Biochemist: The target is the bacterial peptidoglycan-associated lipoprotein Pal: MGDAFFDLDRSDIRDDAKAAVQKDADWLKRWTSTKVMIEGHCDERGTAEYNLALGERRAQAVRDYLVSLGVAAARVQTVSKGKEQPFCDDKNESCWQQNRRGHFVITAK

The starting nanobody, numbered sequentially along its chain, is: DVQLVESGGGLVQPGGSLRLSCAASESYISGYAMAWYRQGPGEQRELVAVIVSRGGTGYADSVKGRFTISRDNAKNMVYLLMSNLRPEDTAVYYCNRFEEGPWGQGTQVTVSS

This is the structural model for those sequences.
Amino acid sequence: MGDAFFDLDRSDIRDDAKAAVQKDADWLKRWTSTKVMIEGHCDERGTAEYNLALGERRAQAVRDYLVSLGVAAARVQTVSKGKEQPFCDDKNESCWQQNRRGHFVITAK
Amino acid sequence: DVQLVESGGGLVQPGGSLRLSCAASESYISGYAMAWYRQGPGEQRELVAVIVSRGGTGYADSVKGRFTISRDNAKNMVYLLMSNLRPEDTAVYYCNRFEEGPWGQGTQVTVSS
């Protein structure tokens, strides 16, 4: 399951993320008993409350795109992690990009 | 066609409390992050509080510990409980989905003796 990455302060699905989410959707349609949680993540910049809401929008954008590709809505849940669970702690663009993602977690098999 | 109506504002003394309500059209808030914003005289609109679809909350530093945001998805309602109000909390308060417009009329909160 590949993750969907975002630009700073954006929640729209990038072209590279569309390709990743298409592969994820194909996998979910092949293994029809599975369920997924989409975690929305942000980099450290901005306030905690802003990033909590931005993370929610990112997770929902990924969920909406999955549903548009044919994945049943009941199989997809979302949660925002804001900036509270970073993947990378360095203060540079390479690290911040790693933190701006919709992260896929399989919750049922 | 979508309607958001803020209410519950008024004149209150410093240290007082108010509960703001945001009534939304059916299905408008379920599944979305909701926010309260405020705009004081001559100021830009600022984000005050956020509640995400599953109930997590976040607050601007200026209101943390004094304001509580909540939601009732079944009733299509969002609330802002404001405690220990200060004159600087005087503003028009607006409710909407996070970073969406259009804006409603808002509800005026005035904190003055």

Structural biologist: All structures and binding effects here come from computed models of the complex, not from measurements.

Biochemist: What does R54Y do in the binder's CDR2?

Structural biologist: It strengthens the modelled interaction. Arginine only grazes Pal's Q77 and T78, whereas tyrosine lies against Pal's V79 and hydrogen-bonds to the backbone of S80, a pairing that probably suits this strand. Binder V50 also gains contact with Pal's E49. This design becomes the parent.

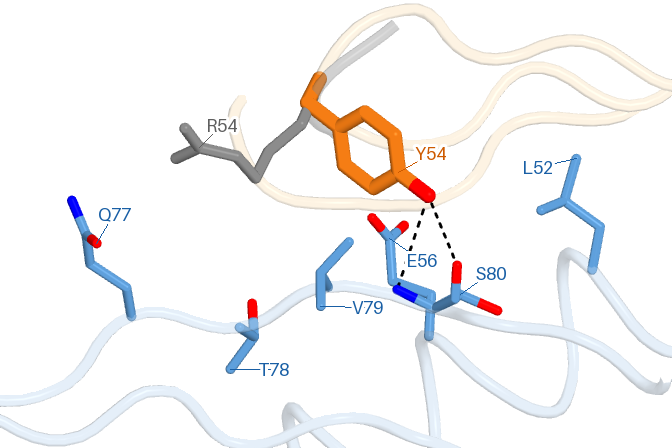
R54Y near Pal's V79 and S80, with the old side chain gray, the new one orange and target residues blue. The close-ups each come from a single predicted structure, whose polar contacts are dashed; the text counts only contacts that most of the models share.

Biochemist: And V52L, in the same loop?

Structural biologist: The modelled interaction gets much weaker. Valine rests against Pal's L52 and E56, but with leucine the nanobody cannot be placed reliably. The contacts don't explain why this parent rejects it.

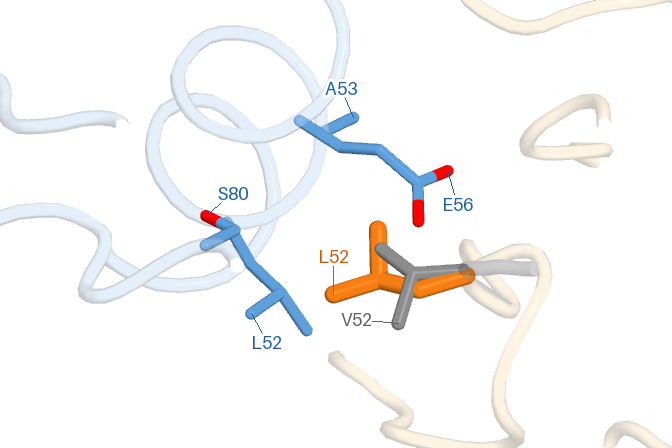
V52L overlaid on the parent's pose, near Pal's L52, A53 and E56.

Biochemist: What about E100T in CDR3?

Structural biologist: The modelled interaction weakens sharply, leaving no trustworthy binding mode. Glutamate only brushes Pal's R57 in this parent, though its negative charge may still matter near that arginine.

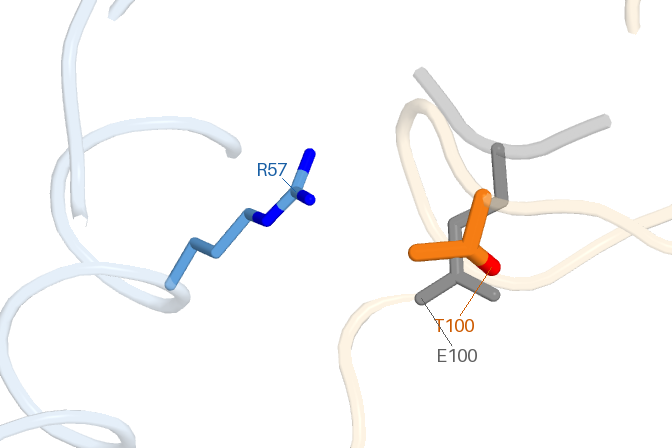
E100T beside Pal's R57.

Biochemist: And E100L?

Structural biologist: That gives a weaker modelled interaction. Leucine leans against Pal's R57, but binder E99 loses contact with Pal's Y50. Both replacements remove the charge, which suggests nonpolar contact cannot make up for it. Glutamate stays.

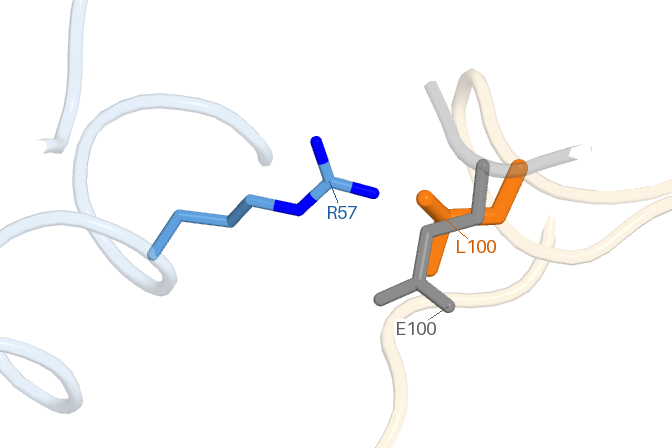
E100L beside Pal's R57.

Biochemist: How does F98Q fare, also in CDR3?

Structural biologist: The modelled interaction is far weaker, with the placement uncertain. Phenylalanine nestles among Pal's Y50, A53, L54 and R57, and its backbone hydrogen-bonds to R57. Polar glutamine presumably cannot cover that helical patch as a flat ring does.

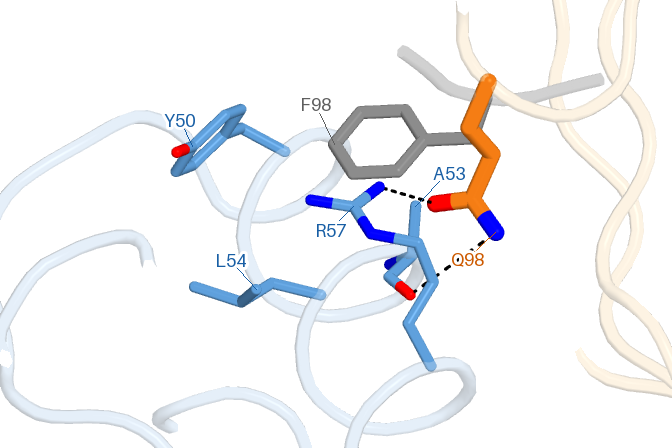
F98Q among Pal's Y50, A53, L54 and R57.

Biochemist: Back in CDR2, what happens with S53N?

Structural biologist: A large weakening of the modelled interaction follows, and no dependable pose emerges. Serine hydrogen-bonds to Pal's E56 through both backbone and side chain. Asparagine can also donate hydrogen bonds, but probably with unsuitable geometry here.

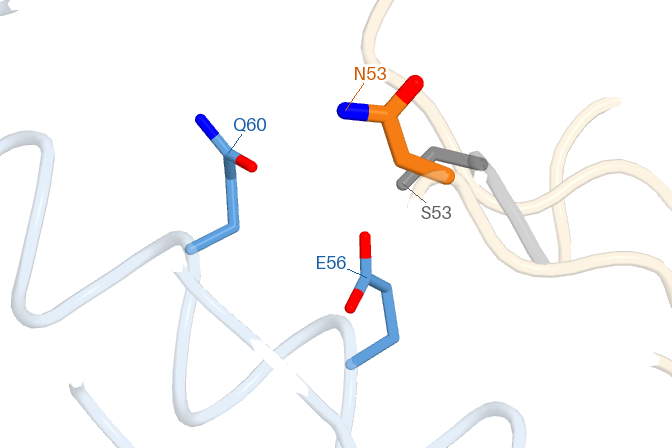
S53N near Pal's E56 and Q60.

Biochemist: And S53G?

Structural biologist: Again the modelled interaction is much weaker and the pose unresolved. Glycine removes the hydroxyl that engages Pal's E56 and may loosen the loop. Together, these designs suggest a need for serine's short polar side chain.

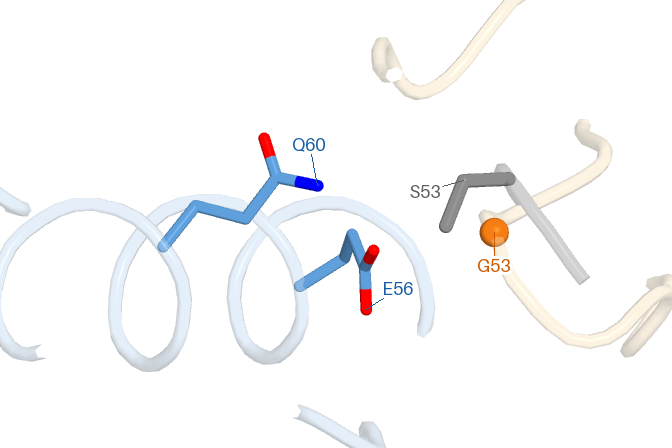
S53G near Pal's E56 and Q60.

Biochemist: What does A33K do in CDR1?

Structural biologist: It greatly weakens the modelled interaction, and no credible complex results. Alanine's backbone hydrogen-bonds to Pal's E56. Lysine might complement that acid, but so close to the helix it probably lacks room.

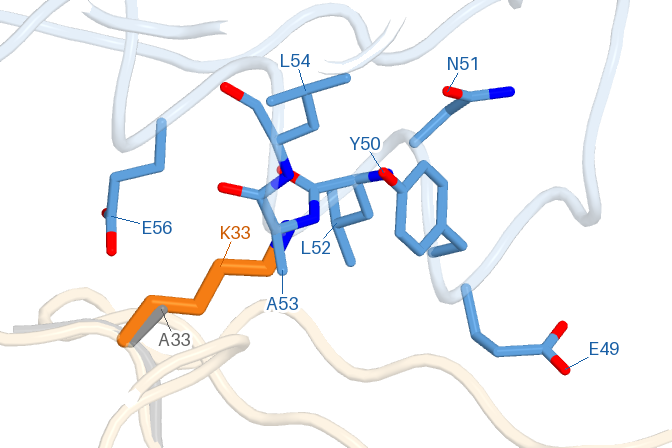
A33K overlaid on the parent's pose, near Pal's Y50, A53 and E56.

Biochemist: How about T57A in CDR2?

Structural biologist: The modelled interaction becomes far weaker, without a reliable orientation. Threonine makes only glancing contact with Pal's L52, too little to explain this. It may help hold the loop's shape.

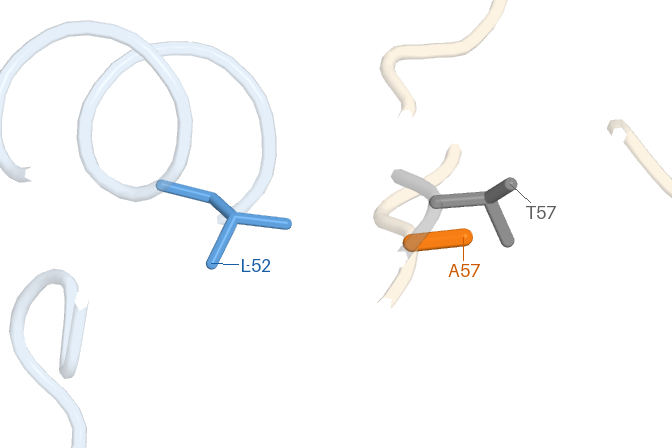
T57A near Pal's L52.

Biochemist: And G31D in CDR1?

Structural biologist: The modelled interaction stays about the same. Aspartate keeps glycine's backbone hydrogen bond to Pal's Q60, adds another to that residue and forms a salt bridge with Pal's R63. The cost of shedding water may offset these gains. The parent keeps glycine.

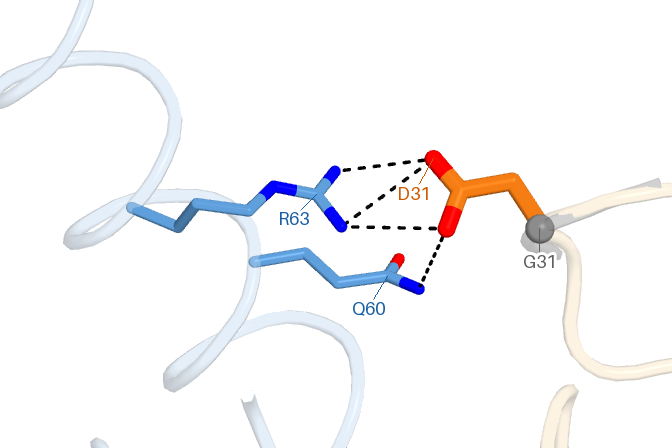
G31D beside Pal's Q60 and R63.

Biochemist: What comes of G58K in CDR2?

Structural biologist: A much weaker modelled interaction, with no convincing placement. Glycine just skims Pal's E49 and L52, so a long side chain may collide with the helix, even one oppositely charged to E49.

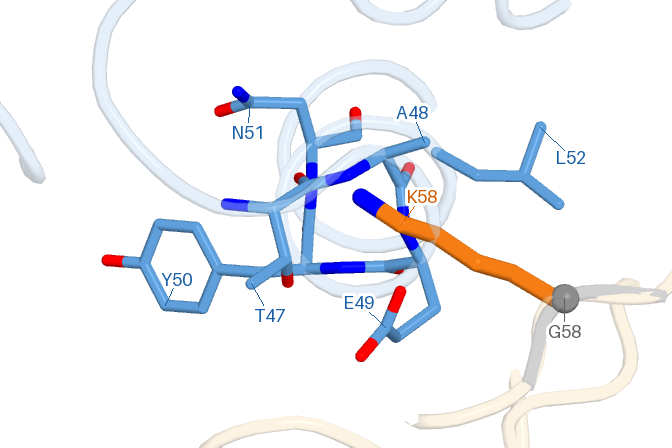
G58K overlaid on the parent's pose, near Pal's E49 and L52.

Biochemist: What about F98L in CDR3?

Structural biologist: The modelled interaction weakens greatly, and the pose becomes unreliable. Leucine is hydrophobic like phenylalanine, yet does not replace it against Pal's Y50, A53, L54 and R57. The ring's breadth and shape seem to matter too.

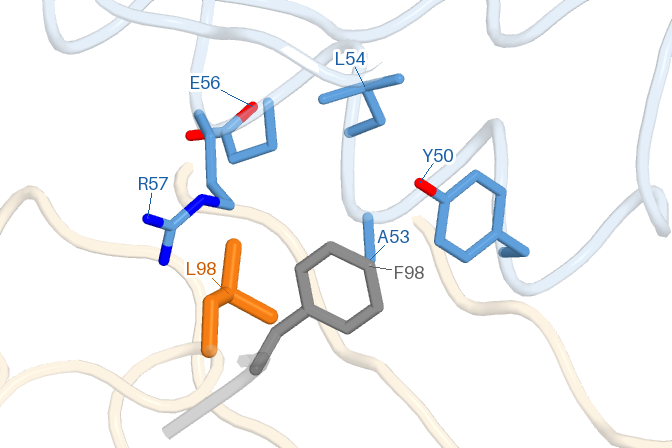
F98L among Pal's Y50, A53, L54 and R57.

Biochemist: What does G56K do in CDR2?

Structural biologist: It makes the modelled interaction much stronger. Glycine hardly reaches Pal's L52, while lysine lies against it, probably using its hydrocarbon stem. In CDR3, binder E100 also gains a salt bridge with Pal's R57, so the benefit may extend beyond one contact. This is the new parent.

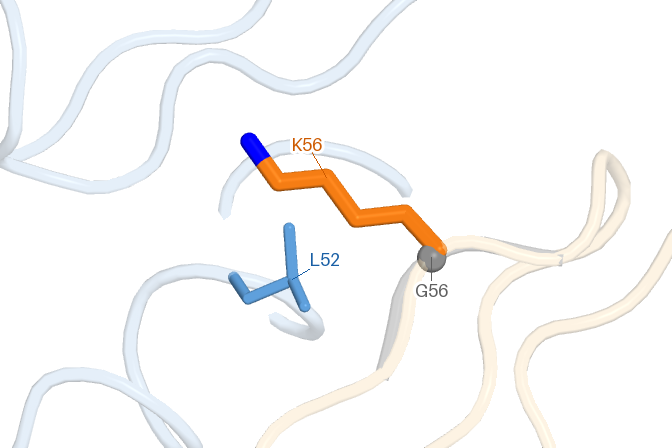
G56K beside Pal's L52.

Biochemist: How does V52L fare on this parent?

Structural biologist: This time the modelled interaction gets stronger. Leucine keeps valine's contacts with Pal's L52 and E56 and also reaches Pal's A53. The only sequence difference from the earlier V52L design is binder K56, which may steady the pose enough to accommodate the larger side chain. Leucine is carried forward.

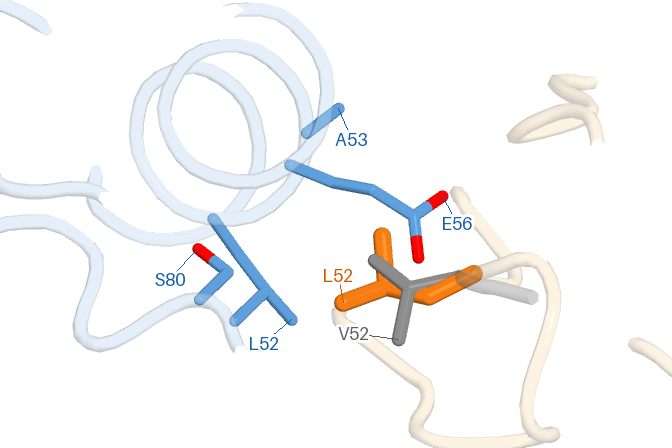
V52L against Pal's L52, A53 and E56.

Biochemist: And G58E, further along CDR2?

Structural biologist: The modelled interaction is far weaker, with no settled arrangement. Glutamate would put a negative charge near Pal's E49 and L52, which glycine scarcely touches. Since lysine also fares badly, limited space or a need for glycine's flexibility is likelier than charge alone.

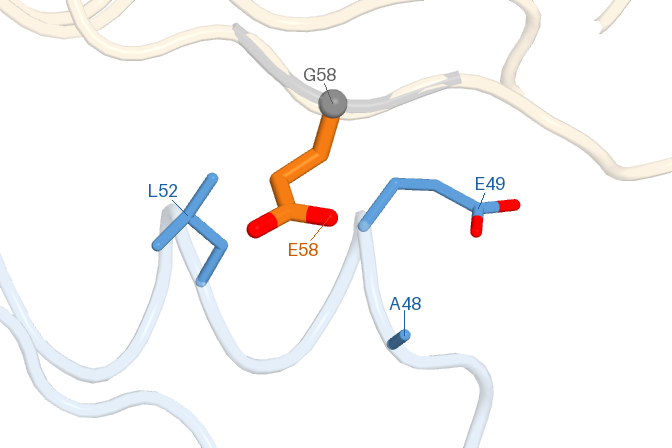
G58E overlaid on the parent's pose, near Pal's E49 and L52.

Biochemist: What happens with L52N in the binder?

Structural biologist: That weakens the modelled interaction severely and leaves the pose in doubt. Leucine covers Pal's L52, A53 and E56. Asparagine is similar in size, but its polar amide probably suits this largely nonpolar contact poorly.

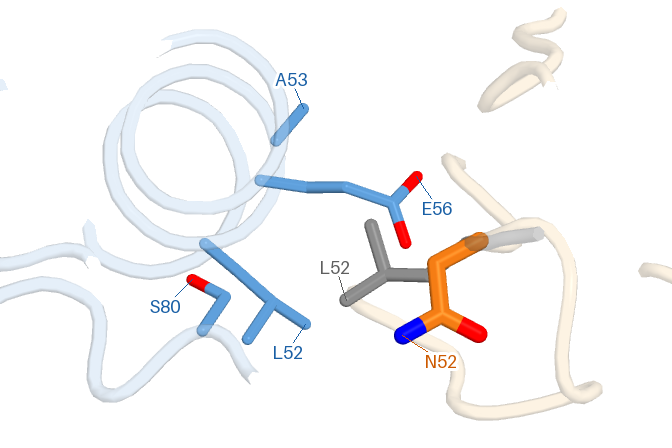
Binder L52N overlaid on the parent's pose, near Pal's L52, A53 and E56.

Biochemist: And Y59F, at the end of CDR2?

Structural biologist: The modelled interaction is essentially unchanged. Either ring only grazes Pal's E49, so the hydroxyl appears to contribute little. The parent retains tyrosine.

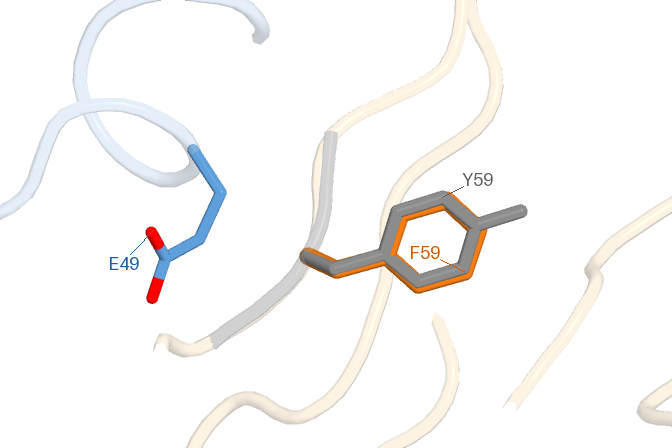
Y59F near Pal's E49.

Biochemist: What does F98Q do on the current parent?

Structural biologist: Once more the modelled interaction is much weaker, with no reliable pose. The improved CDR2 apparently cannot compensate for losing the ring against Pal's Y50, A53, L54 and R57. Phenylalanine stays.

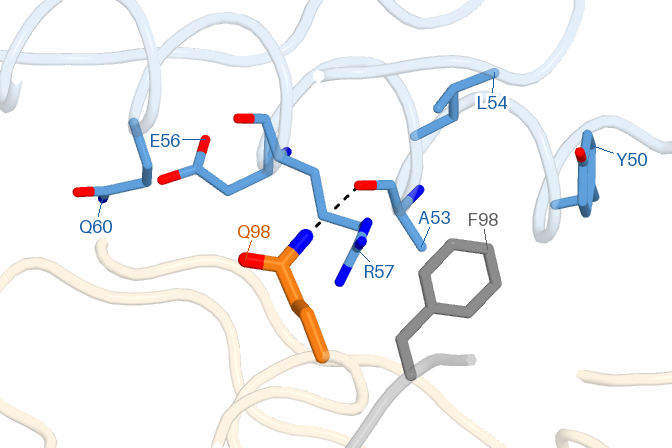
F98Q near Pal's Y50, A53, L54 and R57.

Biochemist: Which design comes out best overall?

Structural biologist: The one combining R54Y, G56K and V52L. Its interface is confidently predicted, and its modelled interaction is much stronger than the starting nanobody's.

Its sequence is: DVQLVESGGGLVQPGGSLRLSCAASESYISGYAMAWYRQGPGEQRELVAVILSYGKTGYADSVKGRFTISRDNAKNMVYLLMSNLRPEDTAVYYCNRFEEGPWGQGTQVTVSS

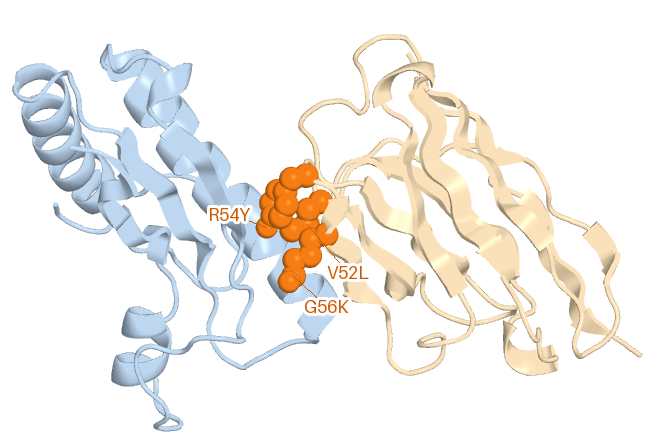
The final complex, with Pal pale blue, the binder pale orange and side chains that differ from the start as orange spheres.

Biochemist: So what does this target want from a binder?

Structural biologist: The predictions favor covering Pal's helix from E49 to Q60 and reaching the neighboring strand. In CDR3, they favor aromatic F98 against Pal's Y50, A53, L54 and R57, with acidic E100 pairing with that arginine. In CDR2, they favor S53 hydrogen-bonding to Pal's E56, Y54 meeting Pal's V79 and S80, and the long K56 against Pal's L52. Binder position 52 suits a nonpolar side chain, with leucine preferred only once K56 is present. The backbones of binder G31 and A33 add hydrogen bonds to Pal's Q60 and E56, while binder L47 and V50 cover the helix's beginning.

The models argue against long charged side chains at binder positions 33 and 58, and against giving up the ring of F98, the charge of E100 or the small polar side chains of S53 and T57. Extra polar contacts at binder position 31 bring no predicted gain.